Substitutions in a minibinder against an Aquimarina lipocalin family protein

The binder covers a stretch of beta strands and neighboring loops on its target, a lipocalin family protein from unclassified Aquimarina. This surface mixes exposed aromatic rings with many acidic side chains. The binder is a 94-residue miniprotein that faces it with two helices, a strand and loops. All structures and outcomes here come from computation, and none has been measured.

Target sequence: MKKTFLKLVTVISLSLMISCNSDDDNSVELTQTEILVSDTWNIKEYGVIVDTNFVADKLSGCEEMNFMNFSKDNTFYESDFFLDNDTCVDDNVDEKGTWEIEGKTLKRIIKFEGTNFEEKLAENIDRLDMNNLILSASQTDEQGNPETYYIHYIR

Starting binder sequence: MSKKKKKLTITITVGDDEKKEVEVTVKADGETYTSKKKHGEKVKGKTFIMKGEFAKDDIADIIEEAMDAFPNPFIQKIVKNMLVKLLKKVYKDD

Here is the predicted structure of the unmutated complex.
């Protein structure tokens, strides 16, 4: 069939012409949304950023199991593992969350079912690629000095 | 309809990096609810106490005040989750 032959030639030519400005990338560039929702994000570390350096805190035992998952319907789930009778259990059954990306900011709204409590979060997306998600937020420490916290997820 | 208020004493103890423990106790009209979790943060030990008469519709205000007492965001996450679960038990019949 002539269409199959033409499609094959066109695809090869278009890929080369579209990619002429950069590296050996053979794929269509994914949006931040497509990357974020593509799989579960597992905790690697968290800590503070000091002079552009990540200074990790030690994860406690059950924190090593924590993950976050984003869905295309703009919902998300974030685990909260804790030790219960020598077994790590996920304690976060009551949270309902939505997410939105605005520029380089991840915004989340978390509702806690059975209460009137709601939390709004805005975190900077320091890195988002197929294997890494780094979120950060600025705060003021107890001495009034600026401090930047980060969380690093992998997959 | 006015929601029934309960006398609460809420005690939140965050241990330092040697203890690495968060303990939350809610005393409500003679009943005691307690939870403990580990943390991995480098913080100074601190105890926060809140007393008052609260209804179910005050849960958000309670949690927000408790989170303001602990500025570390990972401690805040632990405290809010523990308070939500304990306060839901306190007001389960409302």
């Amino acid at each position: 069939m002539k269409k199959t032959f033409l499609k094959l030639v066109t695809v090869i030519s278009l890929s080369l012409m579209i990619s002429c400005n950069s590296d050996d990338d053979n794929s269509v560039e994914l949006t931040q949304t497509e990357i974020l929702v593509s799989d579960t994000w597992n905790i690697k570390e968290y800590g503070v950023i000091v002079d552009t350096n990540f200074v990790a805190d030690k994860l406690s035992g059950c924190e090593e199991m924590n993950f976050m998952n984003f869905s295309k319907d703009n919902t998300f789930y974030e685990s909260d593992f804790f030790l219960d009778n020598d077994t790590c259990v996920d304690d976060n059954v009551d949270e309902k969350g939505t997410w939105e990306i605005e520029g380089k900011t991840l915004k989340r709204i978390i509702k806690f079912e059975g209460t009137n409590f709601e939390e709004k979060l805005a975190e900077n997306i320091d890195r988002l690629d197929m294997n890494n998600l780094i979120l950060s937020a600025s705060q003021t420490d107890e001495q009034g000095n600026p401090e930047t916290y980060y969380i690093h997820y992998i997959r | 309809m006015s929601k029934k208020k309960k006398k609460l004493t809420i005690t939140i103890t965050v241990g330092d990096d040697e203890k690495k423990e968060v303990e939350v106790t809610v005393k409500a009209d003679g009943e005691t609810y307690t939870s403990k979790k580990k943390h991995g943060e480098k913080v100074k030990g601190k105890t926060f106490i809140m007393k008052g008469e609260f209804a179910k519709d005050d849960i958000a205000d309670i949690i927000e005040e408790a989170m303001d007492a602990f500025p570390n965001p990972f401690i805040q996450k632990i405290v809010k989750n523990m308070l939500v679960k304990l306060l839901k038990k306190v007001y389960k019949d409302d």

Each trial alters the running best, initially the starting binder, and is compared with it.

Trial 1 makes V84L in binder helix 2, and predicted affinity decreases. Valine rests against target F112, while leucine also reaches target T115 and F117. Touching more residues need not mean fitting better, and the longer side chain may crowd this loop. Valine stays.

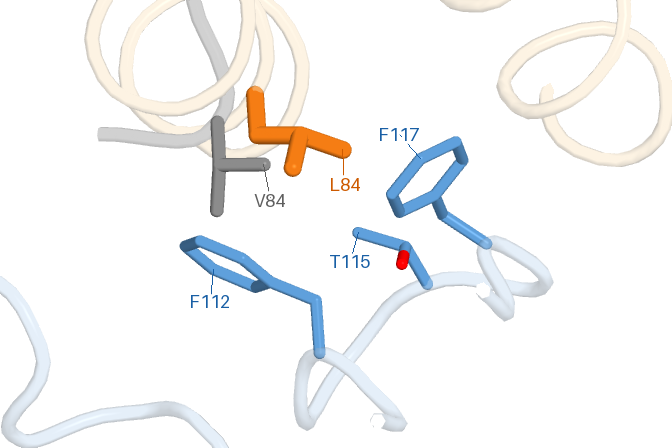
V84L beside target F112, T115 and F117, with the old side chain in gray, the new one in orange and target residues in blue. Throughout, dashed lines are the polar contacts of just the one model drawn; only those that persist from model to model count as bonds in the text.

Trial 2, K77E in helix 2, is computed to be unfavorable. Lysine forms a salt bridge with target E78, whereas glutamate loses it and sits near the negative charge of target E119. Binder contacts with target Y46 and F82 also drop away. Exchanging attraction for repulsion is the likely cost, and K77 is retained.

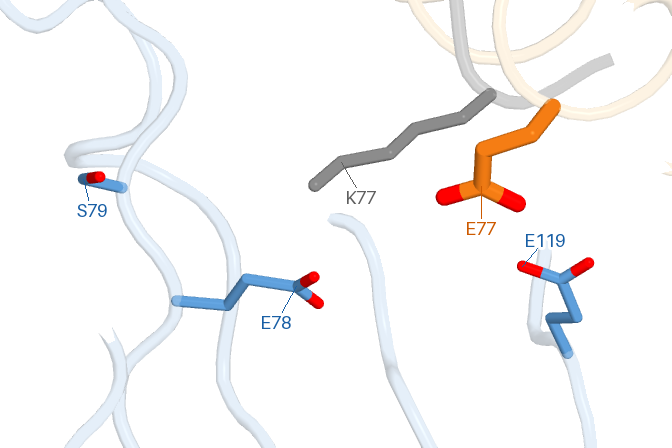
K77E with target E78, S79 and E119.

Trial 3 puts A60E into helix 1, and the design is predicted to bind far worse. Alanine nestles against target N116 and F117, with its backbone hydrogen bonded to N116. With glutamate, the binder cannot be placed reliably, so there are no new contacts to interpret. A larger, charged group plausibly suits this close approach poorly. The substitution is dropped.

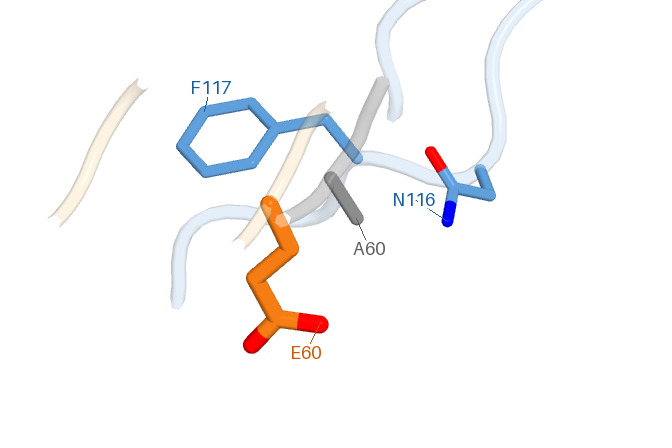
A60E with target N116 and F117.

Trial 4, F74A in helix 2, is predicted to be harmless, though no improvement. The ring lies against target Y46 and I151, while alanine finds no consistent partner. The binder shifts, and its K77 trades a salt bridge with target E78 for one with target D80. This rearrangement may offset the missing ring. The running best keeps F74.

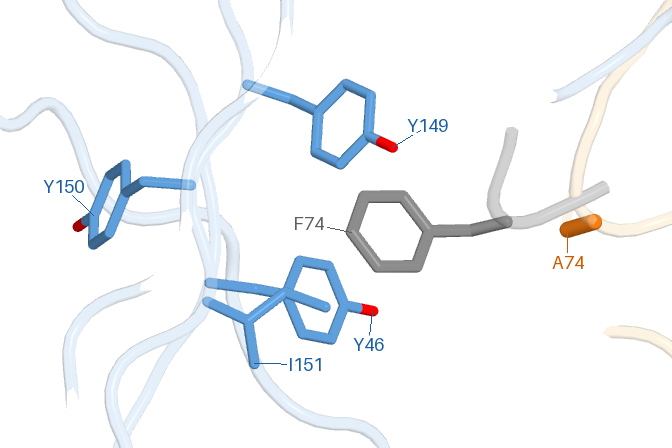
F74A with target Y46, Y149, Y150 and I151.

Trial 5 makes M82L in helix 2, and predicted affinity increases. Neither side chain holds a steady contact with the target at this stage, so the contacts do not explain the gain. Leucine might help the helix settle within the binder's own fold. M82L is carried forward.

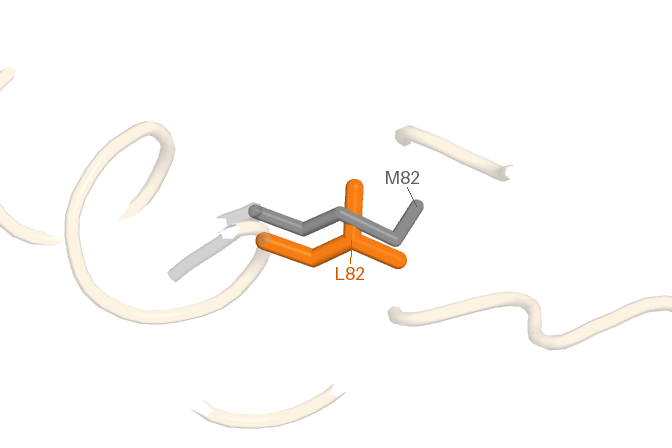
M82L, with no target residue near enough to be drawn.

Trial 6, K56R in helix 1, is predicted to be harmful. Lysine only grazes target G114 and N116. Arginine hydrogen bonds to the backbone of G114, and the backbone of binder P71 gains a hydrogen bond to target Q139. These apparent gains leave the outcome unexplained, and K56 stays.

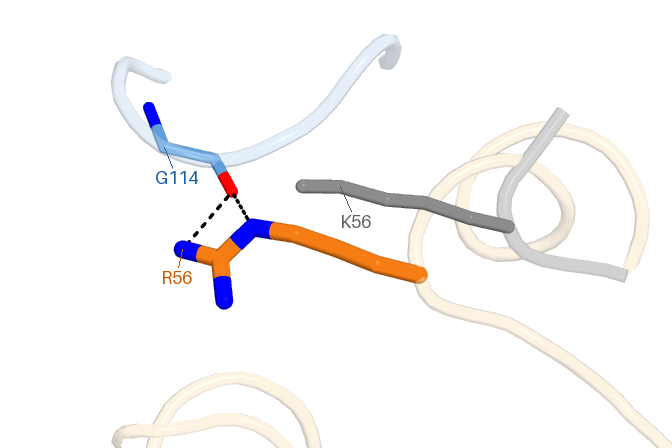
K56R with target G114.

Trial 7, K80R in helix 2, is computed to be favorable. Lysine lies along target F112 and F117 and pairs with target E119. Arginine keeps those partners and adds a salt bridge to target E95, probably because its broad guanidinium group can engage both carboxylates. Binder E64 and M67 also come against target F117, although binder K37 loses its salt bridge to target D91. K80R joins M82L in the running best.

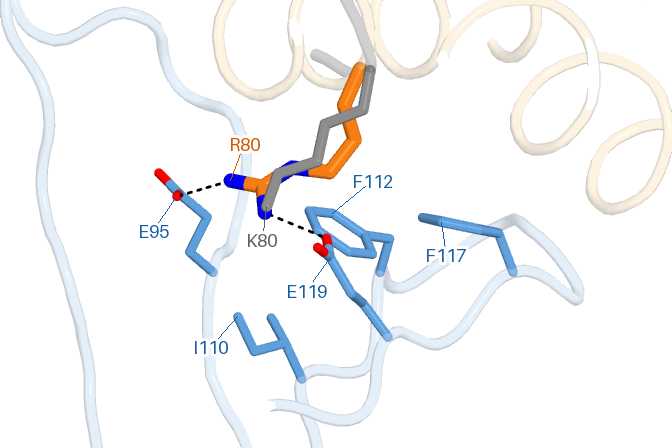
K80R with target E95, I110, F112, F117 and E119.

Trial 8 combines K56A/D57F/N81H/K85V across both helices, and predicted affinity decreases sharply. Binder N81 hydrogen bonds to target D80, D91 and E95 and touches target V93. Histidine gives up the D80 hydrogen bond and the V93 contact. Binder position 57 keeps its backbone bond to target N116, positions 56 and 85 remain marginal, and binder M67 leaves target F117. The disturbed polar network is a reasonable suspect, but no substitution is tested alone. None is kept.

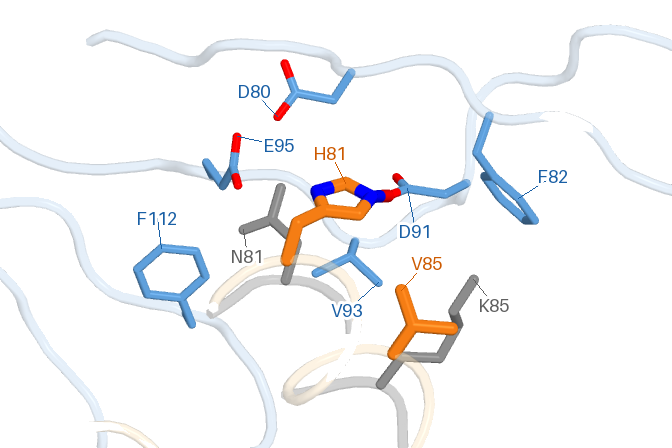
N81H/K85V with target D80, F82, D91, V93, E95 and F112.

Trial 9 makes K56H in helix 1, and predicted affinity is essentially unchanged. Histidine replaces lysine's glancing contacts with a hydrogen bond to the backbone of target G114. Arginine makes a bond to the same backbone, and neither improves the design, so this contact seems to offer little by itself. Lysine remains.

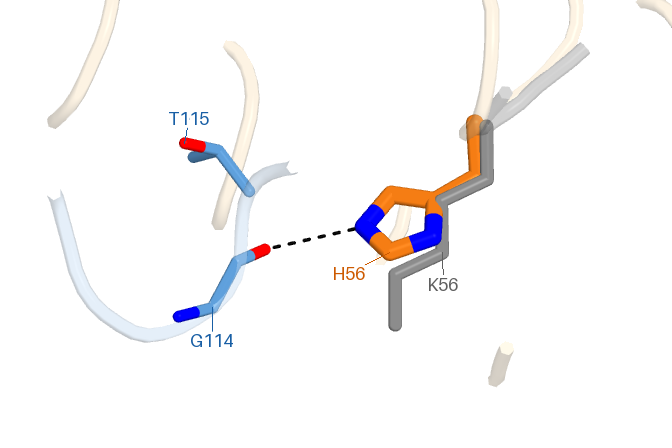
K56H with target G114 and T115.

Trial 10, D57E/A60E/K77A/K88R in the two helices, is computed to be strongly unfavorable. Beforehand, the backbones of binder D57 and A60 bond to target N116, binder K77 pairs with target E78 and D80, and binder K88 bonds to the backbone of target E113. Afterward, no dependable binding arrangement emerges. A60E does this alone in trial 3 and may be sufficient here, leaving the other effects unknown. The set is discarded.

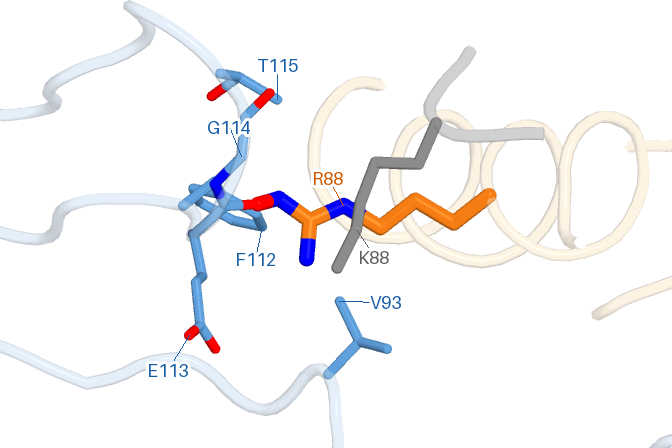
K88R with target V93, F112, E113, G114 and T115.

Trial 11 introduces E41A/E64D/P71S/K85I, and the design is predicted to bind better. In a binder loop, E41 sits near the like charge of target D57. Alanine removes that charge and rests on target Y46, while the backbones of binder G40 and A41 hydrogen bond to Y46. In helix 2, lysine only skims the target at position 85, whereas isoleucine fits against the nonpolar side chains of target F82 and V93.

In helix 1, D64 keeps the contact with target F117. In the loop between the helices, S71 touches target D141 in place of proline's contacts with target Q139 and E142. Reduced repulsion and closer hydrophobic packing are both plausible benefits, but the credit cannot be divided. All four substitutions are carried forward.

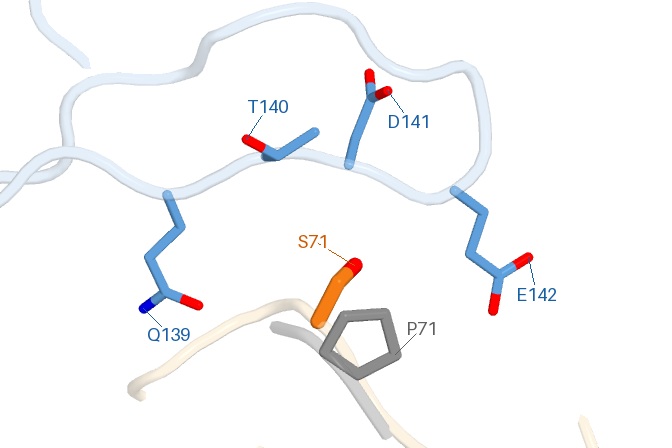
P71S with target Q139, T140, D141 and E142.

Trial 12 places G40D in the loop beside binder A41, and predicted affinity decreases. The glycine backbone hydrogen bonds to target Y46 and E63. Aspartate instead meets target K58 and S60, bonding to the S60 backbone but approaching the negative charge of E63. Binder A41 also loses its hold on Y46. Repulsion, added bulk or reduced backbone freedom could each displace the loop. Glycine stays.

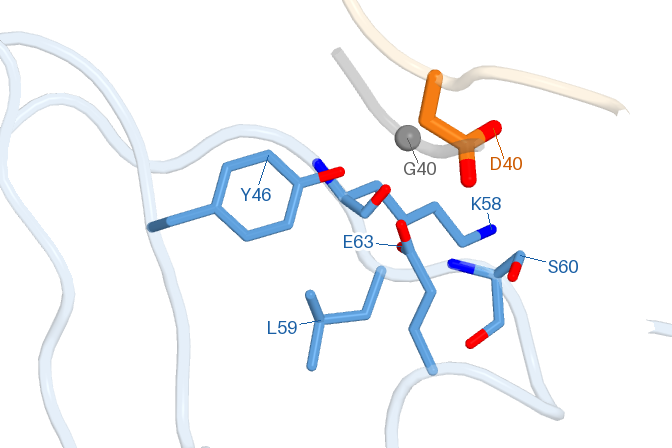
G40D with target Y46, K58, L59, S60 and E63.

Trial 13, K36H/I59L/F74A/I85V in strand 3 and both helices, is predicted to be harmful. Binder position 36 remains at the fringe of target F82. Leucine loses isoleucine's contact with target T115, A74 keeps target Y46 but loses G47 and Y149, and V85 no longer sits snugly on target F82 and V93. Several small packing losses may add up. F74A is harmless alone in an earlier design, so it cannot simply be blamed. The running best is unchanged.

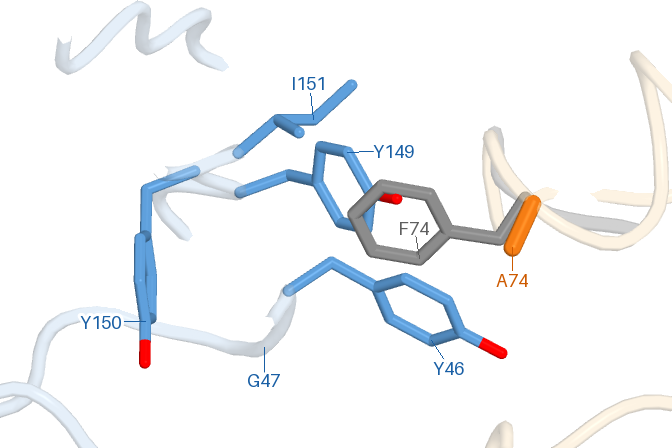
F74A with target Y46, G47, Y149, Y150 and I151.

Trial 14 makes I85Y in helix 2, and the variant is predicted to bind worse. Tyrosine gives up isoleucine's packing against target F82 and V93 and merely brushes target D91 and V93. Binder A41 and K42 also lose packing against target Y46 and D57, respectively. The site seems to suit isoleucine's shape better than a large ring, and I85 is retained.

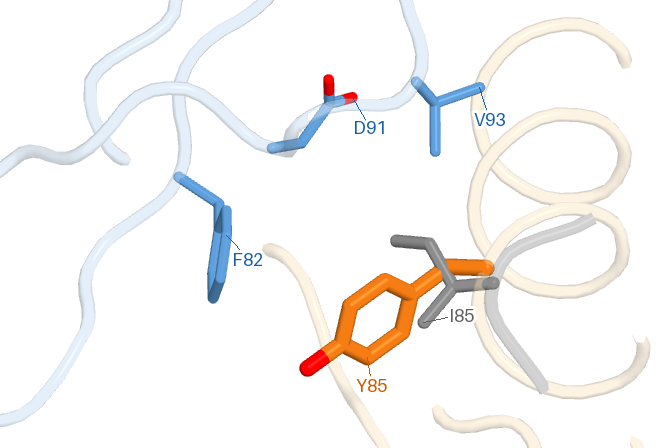
I85Y with target F82, D91 and V93.

Trial 15, K42F/K56Q/A60R/S71Y in the loops and helix 1, is computed to be unfavorable. Phenylalanine largely loses lysine's contact with target D57 and removes a positive charge beside that acid. Binder Q56 stays peripheral, R60 preserves alanine's contacts, and Y71 adds contact with target E142 and a backbone bond to target Y149. Elsewhere, binder A41, I85 and K88 lose packing against target Y46, F82 and G114, respectively. The losses may outweigh the gains, though no single cause is isolated. The set is not adopted.

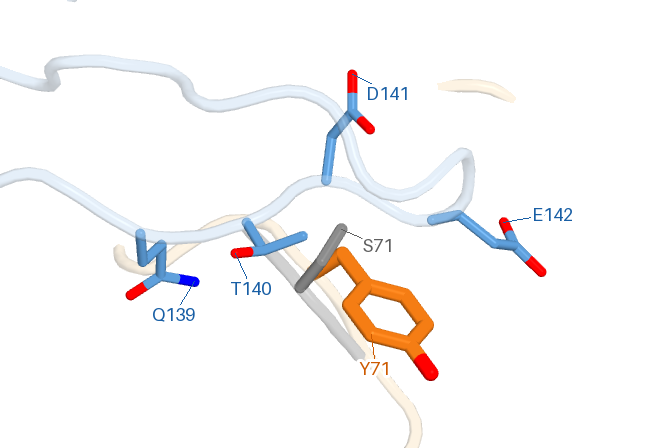
S71Y with target Q139, T140, D141 and E142.

The overall best is the design from trial 11, which carries E41A/E64D/P71S/K80R/M82L/K85I. It is predicted to bind far better than the start, and its interface is modelled with confidence.

Final binder sequence: MSKKKKKLTITITVGDDEKKEVEVTVKADGETYTSKKKHGAKVKGKTFIMKGEFAKDDIADIIDEAMDAFSNPFIQKIVRNLLVILLKKVYKDD

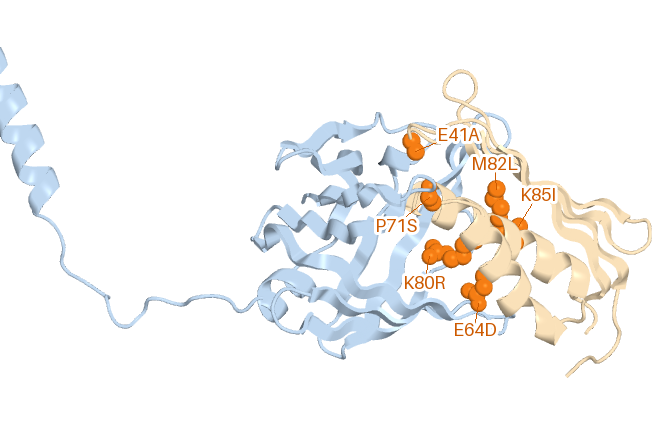
The whole final complex, with the target in pale blue, the binder in pale orange and side chains that differ from the start as orange spheres.

Against this target, the predictions favor a helix 2 that matches acids with positive or polar groups and covers the hydrophobic residues between them. Binder K77 pairs with target E78 and D80, arginine at binder position 80 bridges target E95 and E119, and binder N81 hydrogen bonds to target D80, D91 and E95. Branched nonpolar side chains, valine at binder position 84 and isoleucine at 85, cover target F82, V93 and F112. Leucine is favored at binder position 82 and touches target F82 in the final model.

Around that helix, the predictions favor small residues where the backbones approach the target: binder A60 against target N116 and F117, and binder G40 and A41 against target Y46, although the evidence for A41 comes from a combined trial. They argue against acidic side chains at binder positions 40, 60 and 77, against enlarging position 84 to leucine or 85 to tyrosine, and against choosing a residue at position 56 just because it adds a hydrogen bond.